A nanobody against Death on curing protein

The target is Death on curing protein from Micromonosporaceae, or possibly one domain of it.

Target sequence: MTRFWPDAEDLLLLLSGSTASRTIVRDGGILFAAAARPHAHLLDGRVYPTPIDRAAALLHAIMVWRPLDMWNASLGWMAADVCLERSGLVLDMPAKERMALTDAMASGEVDSVDEIALRLSPYLGMPA

Starting nanobody: EVQLVESGGGLVQAGGSLRLSCVASGITSDLAYVAWYRQPPGNERDWVATIGKGKTLYADSVKGRFTVSRDNAKNTLYLQMNSLEPEDTATYYCWDIVRVIWGQGTLVTVSS

Both chains are numbered sequentially, without antibody numbering conventions. All structures and outcomes here are computed, and none comes from a measurement.

The site joins target residues P49 to D53 with the stretch from D114 to M126 and nearby L89, mixing nonpolar side chains with charged ones. The nanobody, our binder, meets it with all three CDR loops and some framework. Each mutant is made from the running best, initially the starting design, and compared with it.

Is T50I, in CDR2, an upgrade? No, a predicted downgrade. The binder's threonine rests against target L118 and S121 and hydrogen-bonds to S121. Isoleucine keeps both neighbours and reaches P122, but has no hydroxyl. The extra nonpolar contact apparently cannot repay the lost bond.

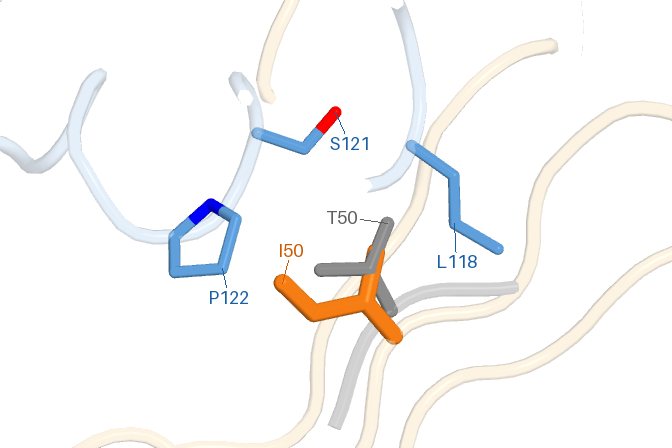
T50I beside target L118, S121 and P122, with the old side chain gray, the new one orange and target residues blue. Throughout, dashed lines are the polar contacts of just the one model drawn; a bond that most other predictions lack is treated as absent in the text.

Assume T50Y were introduced. Is binding predicted to drop? Yes, sharply. The mutant cannot be placed reliably on the target. Tyrosine has a hydroxyl, but on a long ring that probably does not fit where threonine meets target L118 and S121.

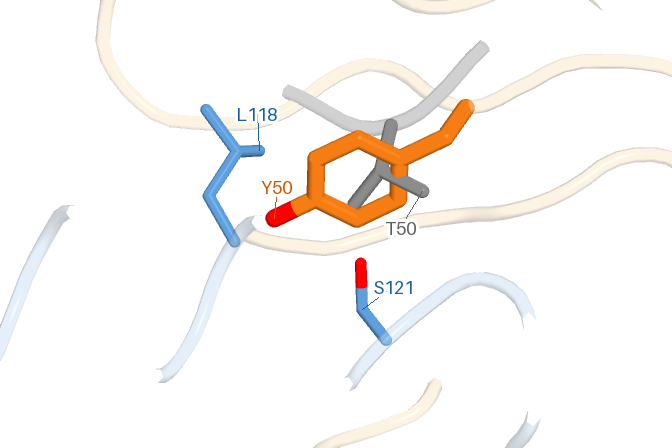
T50Y with target L118 and S121.

With Y33M+K55N+I97V, is binding tightened or loosened? Loosened, by the look of the prediction. In CDR1, binder Y33 lies against target I52, D53 and A117 and hydrogen-bonds to D53; methionine retains only A117. In CDR2, N55 gives up lysine's salt bridge to target E115, while V97 in CDR3 still touches I52 and L124. The loss of tyrosine is a plausible cause, though it is not isolated here.

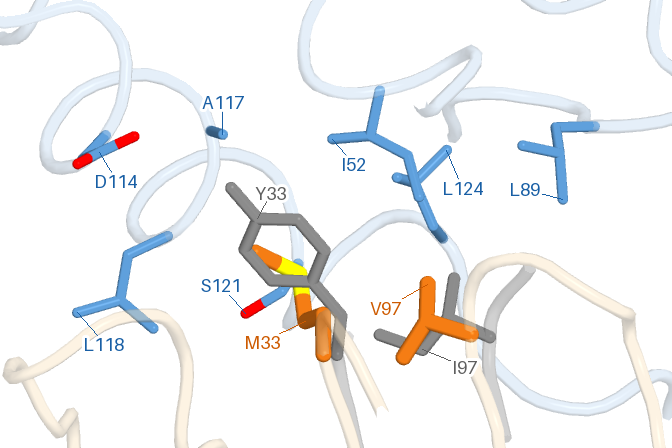
Y33M and I97V near target I52, A117 and L124.

Does Y33N+T50I+K55E weaken the interaction? Yes, greatly in the prediction, which finds no dependable binding arrangement. The binder loses the side chains that hydrogen-bond to target D53 and S121, and an acid replaces the lysine paired with acidic E115. Any of these could contribute.

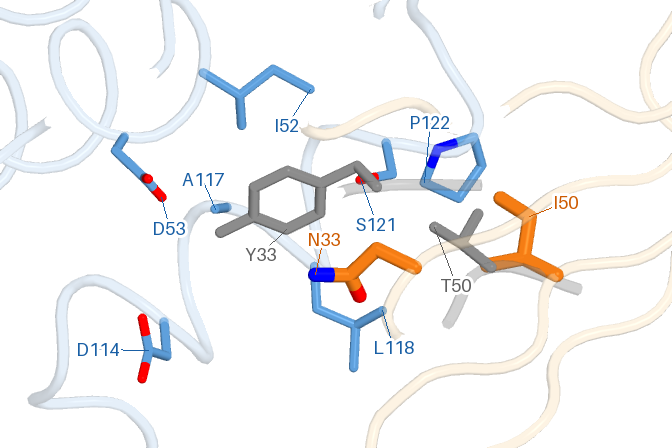
Y33N and T50I near target I52, D53, L118 and S121.

Say what K53R+L57E+I97M does to the interaction. It loosens it severely in the model, leaving the complex uncertain. In CDR2, arginine preserves the charge that pairs with target D53, but E57 puts an acid where leucine covered nonpolar L118 and P122. M97 changes the shape facing target I52 and L124. Burying the acid could be costly, but the effects cannot be separated.

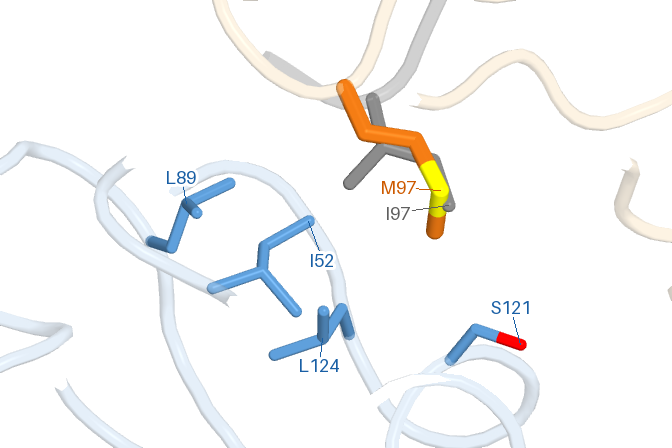
I97M among target I52, L89, S121 and L124.

Y33S: keep or toss, binding-wise? Toss; predicted binding is far worse, with no trustworthy placement. Serine keeps a hydroxyl, but is probably too short to reach target D53 or cover I52 and A117. This lone substitution shows how much the modelled interface depends on binder Y33.

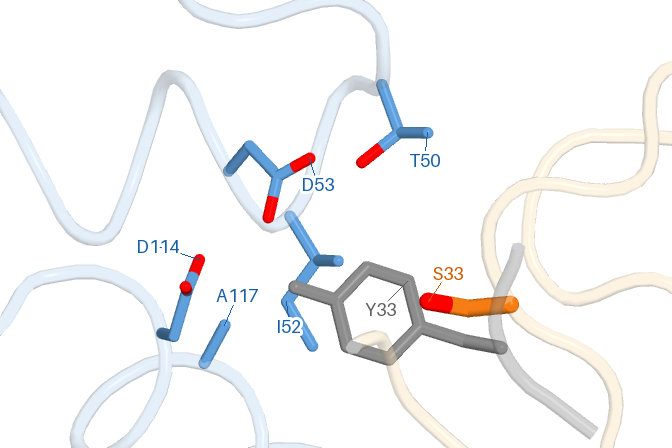
Y33S with target I52, D53 and A117.

Is V34M+K53R+K55G an upgrade? No, more of a sidegrade in the prediction. Binder position 34 in CDR1 has no lasting target contact either way. R53 touches target P49 and forms salt bridges with D53 and D114, while G55 gives up the bridge to E115. Gains and losses may cancel, and the starting design remains the running best.

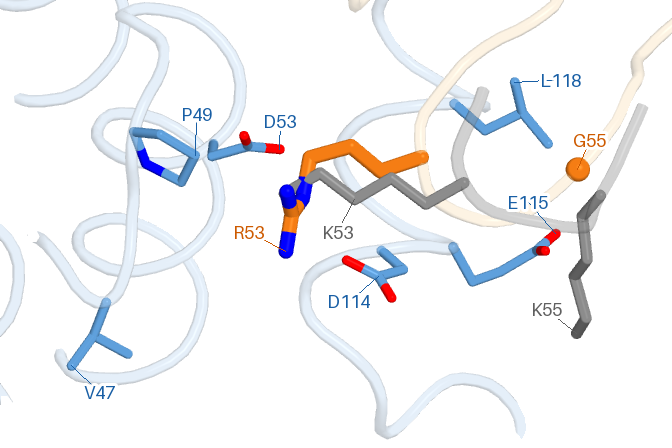
K53R and K55G near target P49, D53, D114 and E115.

Assume S29G+K53R+L57Y were introduced. Is binding predicted to drop? No, it's predicted to rise. Binder position 29 in CDR1 stays clear of the target. R53 keeps the salt bridge to target D53 and adds P49, while Y57 extends leucine's coverage of L118 and P122 to R119. The broader ring plausibly helps, though credit belongs to the set. All three substitutions enter the running best.

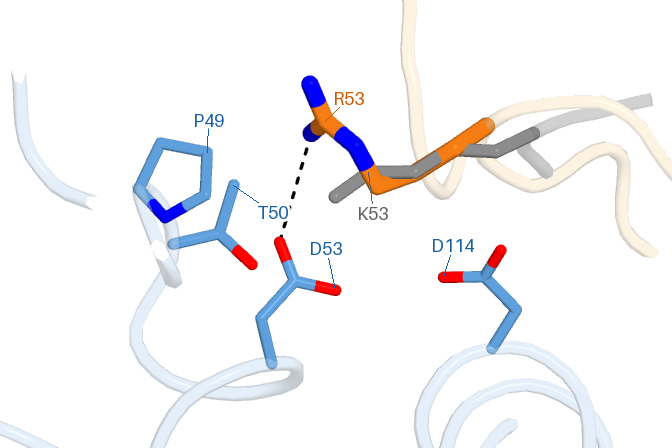
K53R with target P49, D53 and D114.

With Y33I+G52E+T56E, is binding tightened or loosened? Much loosened, judging by a prediction that settles on no convincing complex. Isoleucine cannot make binder Y33's hydrogen bond to target D53. The CDR2 substitutions put acids at positions that only graze L118, near acidic D114 and E115, so repulsion may add to the damage.

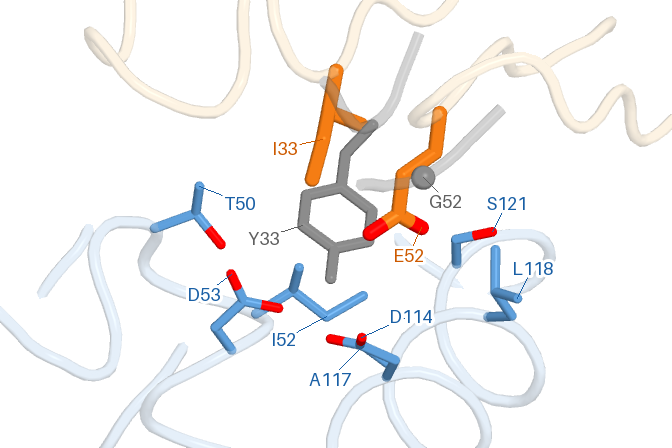
Y33I and G52E near target D53, D114 and L118.

Does Y33E+T50I+Y57F weaken the interaction? Yes, it is predicted to weaken greatly, and no reliable arrangement emerges. Each substitution removes a binder hydroxyl, including those bonded to target D53 and S121. E33 would also bring a negative charge toward D53.

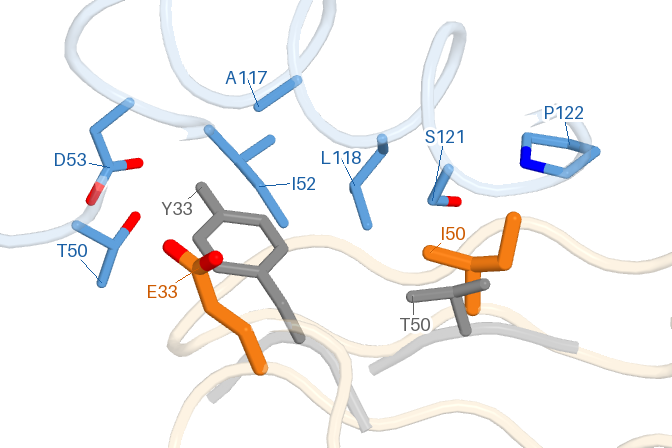
Y33E and T50I, overlaid on the earlier design's pose, near target I52, D53, L118 and S121.

Say what Y57F alone does to the interaction. It loosens it, according to the model. Phenylalanine touches target L118, R119 and P122 just as tyrosine does, although binder I97 slips away from S121. The hydroxyl seems useful, but no hydrogen bond is seen for it, so the contacts leave the reason unclear.

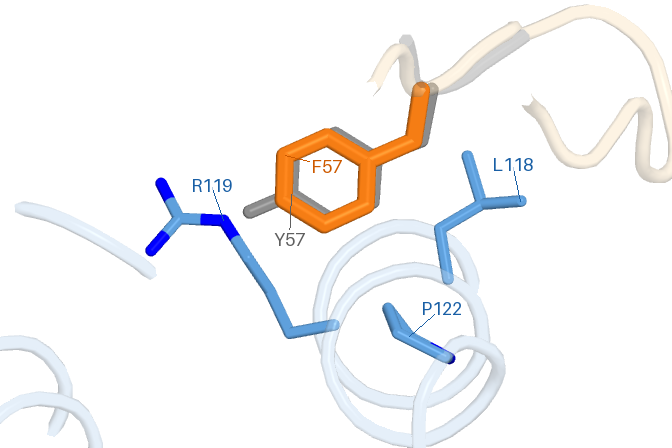
Y57F against target L118, R119 and P122.

Y57V: keep or toss, binding-wise? Toss; computed binding worsens greatly. Valine reaches target L118 but neither R119 nor P122. Binder T50 also loses its contact with L118 and its hydrogen bond to S121, suggesting that a larger side chain at 57 helps seat the rest of CDR2.

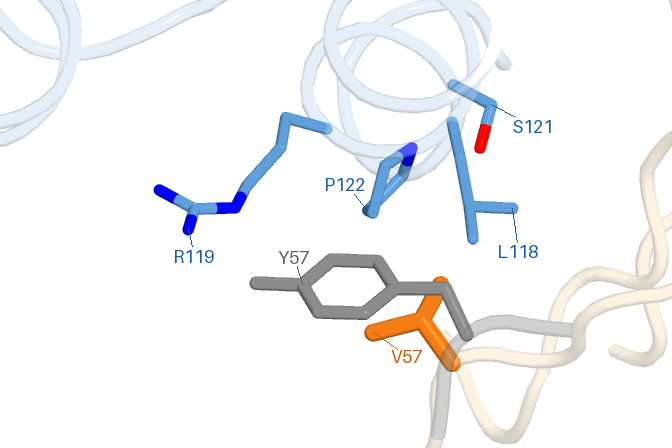
Y57V with target L118, R119, S121 and P122.

Is V34I an upgrade? No, a predicted sidegrade. Neither side chain makes sustained contact with the target, which probably explains the indifference. The running best keeps valine.

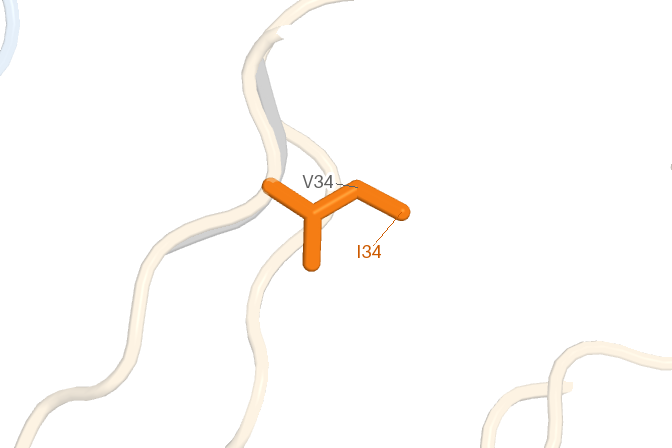
V34I, with no target residue near enough to draw.

Assume I97H were introduced. Is binding predicted to drop? Yes, steeply. Histidine keeps isoleucine's target neighbours, I52, S121 and L124. Binder Y33 and the R53 backbone even gain hydrogen bonds to target D114, though binder V98 loses touch with I52. A polar ring probably suits this largely greasy spot poorly, a cost that a tally of neighbours would miss.

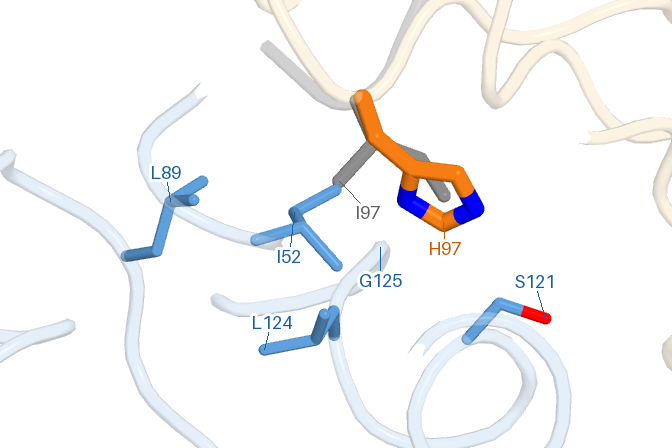
I97H among target I52, L89, S121 and L124.

With K55G alone, is binding tightened or loosened? Tightened, by the look of the model. In the running best, binder K55 no longer forms its original salt bridge and merely brushes target S112, E115 and L118. Glycine just skims L118, so new contacts do not explain the gain. It may ease the CDR2 turn or shed an unproductive side chain, a benefit perhaps masked in the earlier combination. K55G is carried forward.

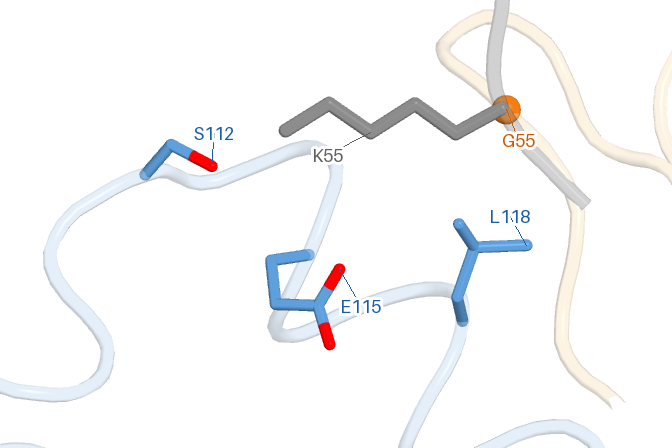
K55G near target S112, E115 and L118.

Does A32L+R53K+V100L weaken the interaction? No, the predicted interaction tightens. In CDR1, A32 scarcely reaches target T50, whereas leucine settles against P49 and T50. In CDR3, V100 grazes target L89, whereas leucine engages L89 and M126. Binder R53, by now bridging target D53 and D114, returns to a lysine that touches D53 but bridges only D114. Fuller nonpolar packing at the edges may explain the gain, though no substitution is isolated. All three join the running best.

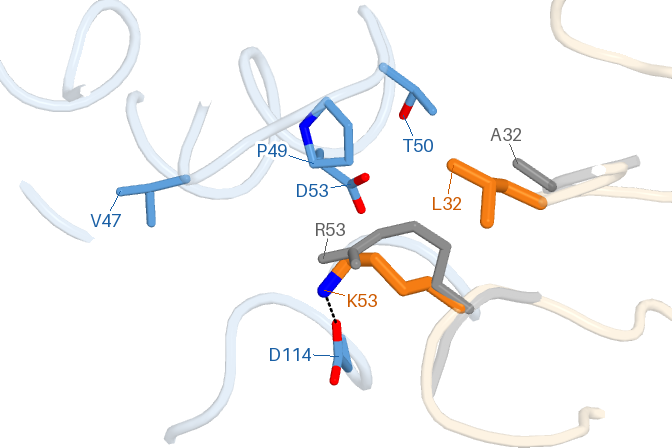
R53K and A32L near target P49, T50, D53 and D114.

Say what K53W+G54R+Y57R does to the interaction. It loosens it in the prediction. Binder W53 keeps target P49 but loses D53 and the salt bridge to D114, which neighbouring R54 takes over. R57 gains a bridge to target E115, yet leaves P122 and sits close to positively charged R119. The new bridges apparently do not cover these costs, so the running best stands.

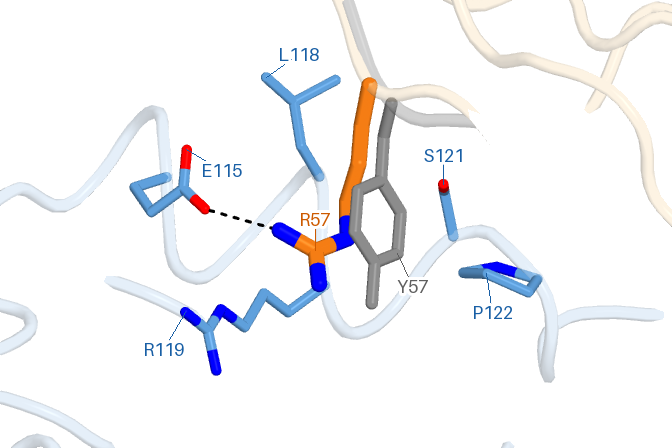
Y57R with target E115, L118, R119 and P122.

The best design overall is the starting nanobody with S29G+A32L+K55G+L57Y+V100L. Its interface is modelled with confidence, and its predicted binding is far better than at the start.

Final sequence: EVQLVESGGGLVQAGGSLRLSCVASGITGDLLYVAWYRQPPGNERDWVATIGKGGTYYADSVKGRFTVSRDNAKNTLYLQMNSLEPEDTATYYCWDIVRLIWGQGTLVTVSS

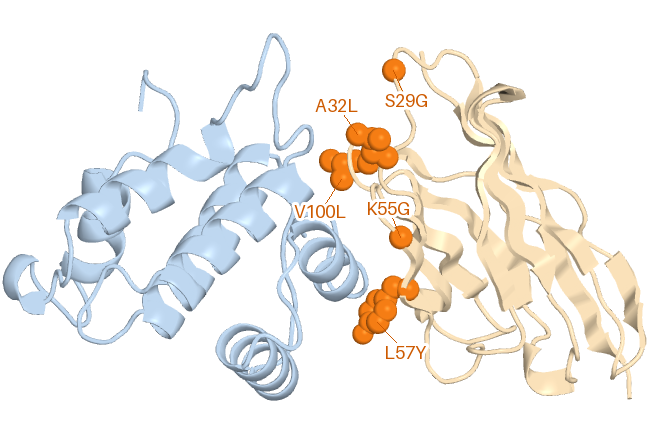
The final complex, with the target pale blue, the binder pale orange and side chains that differ from the start as orange spheres.

For this target, the predictions favor a binder with tyrosine at 33, covering target I52 and A117 and hydrogen-bonding to D53; threonine at 50, bonding to S121; tyrosine at 57, spanning L118, R119 and P122; and isoleucine at 97, against I52 and L124. The best models also have lysine or arginine at 53 by target D53 and D114, glycine at 55, and leucines at 32 and 100, though those leucines arrive only together. Binder W47 and W95 contact the target but go untested.

The predictions disfavor replacing binder Y33, putting a bulky or purely nonpolar residue at 50, shrinking 57 or removing its hydroxyl, and placing histidine at 97. Mutants that add acids to CDR2 also fare badly, although always with other substitutions present.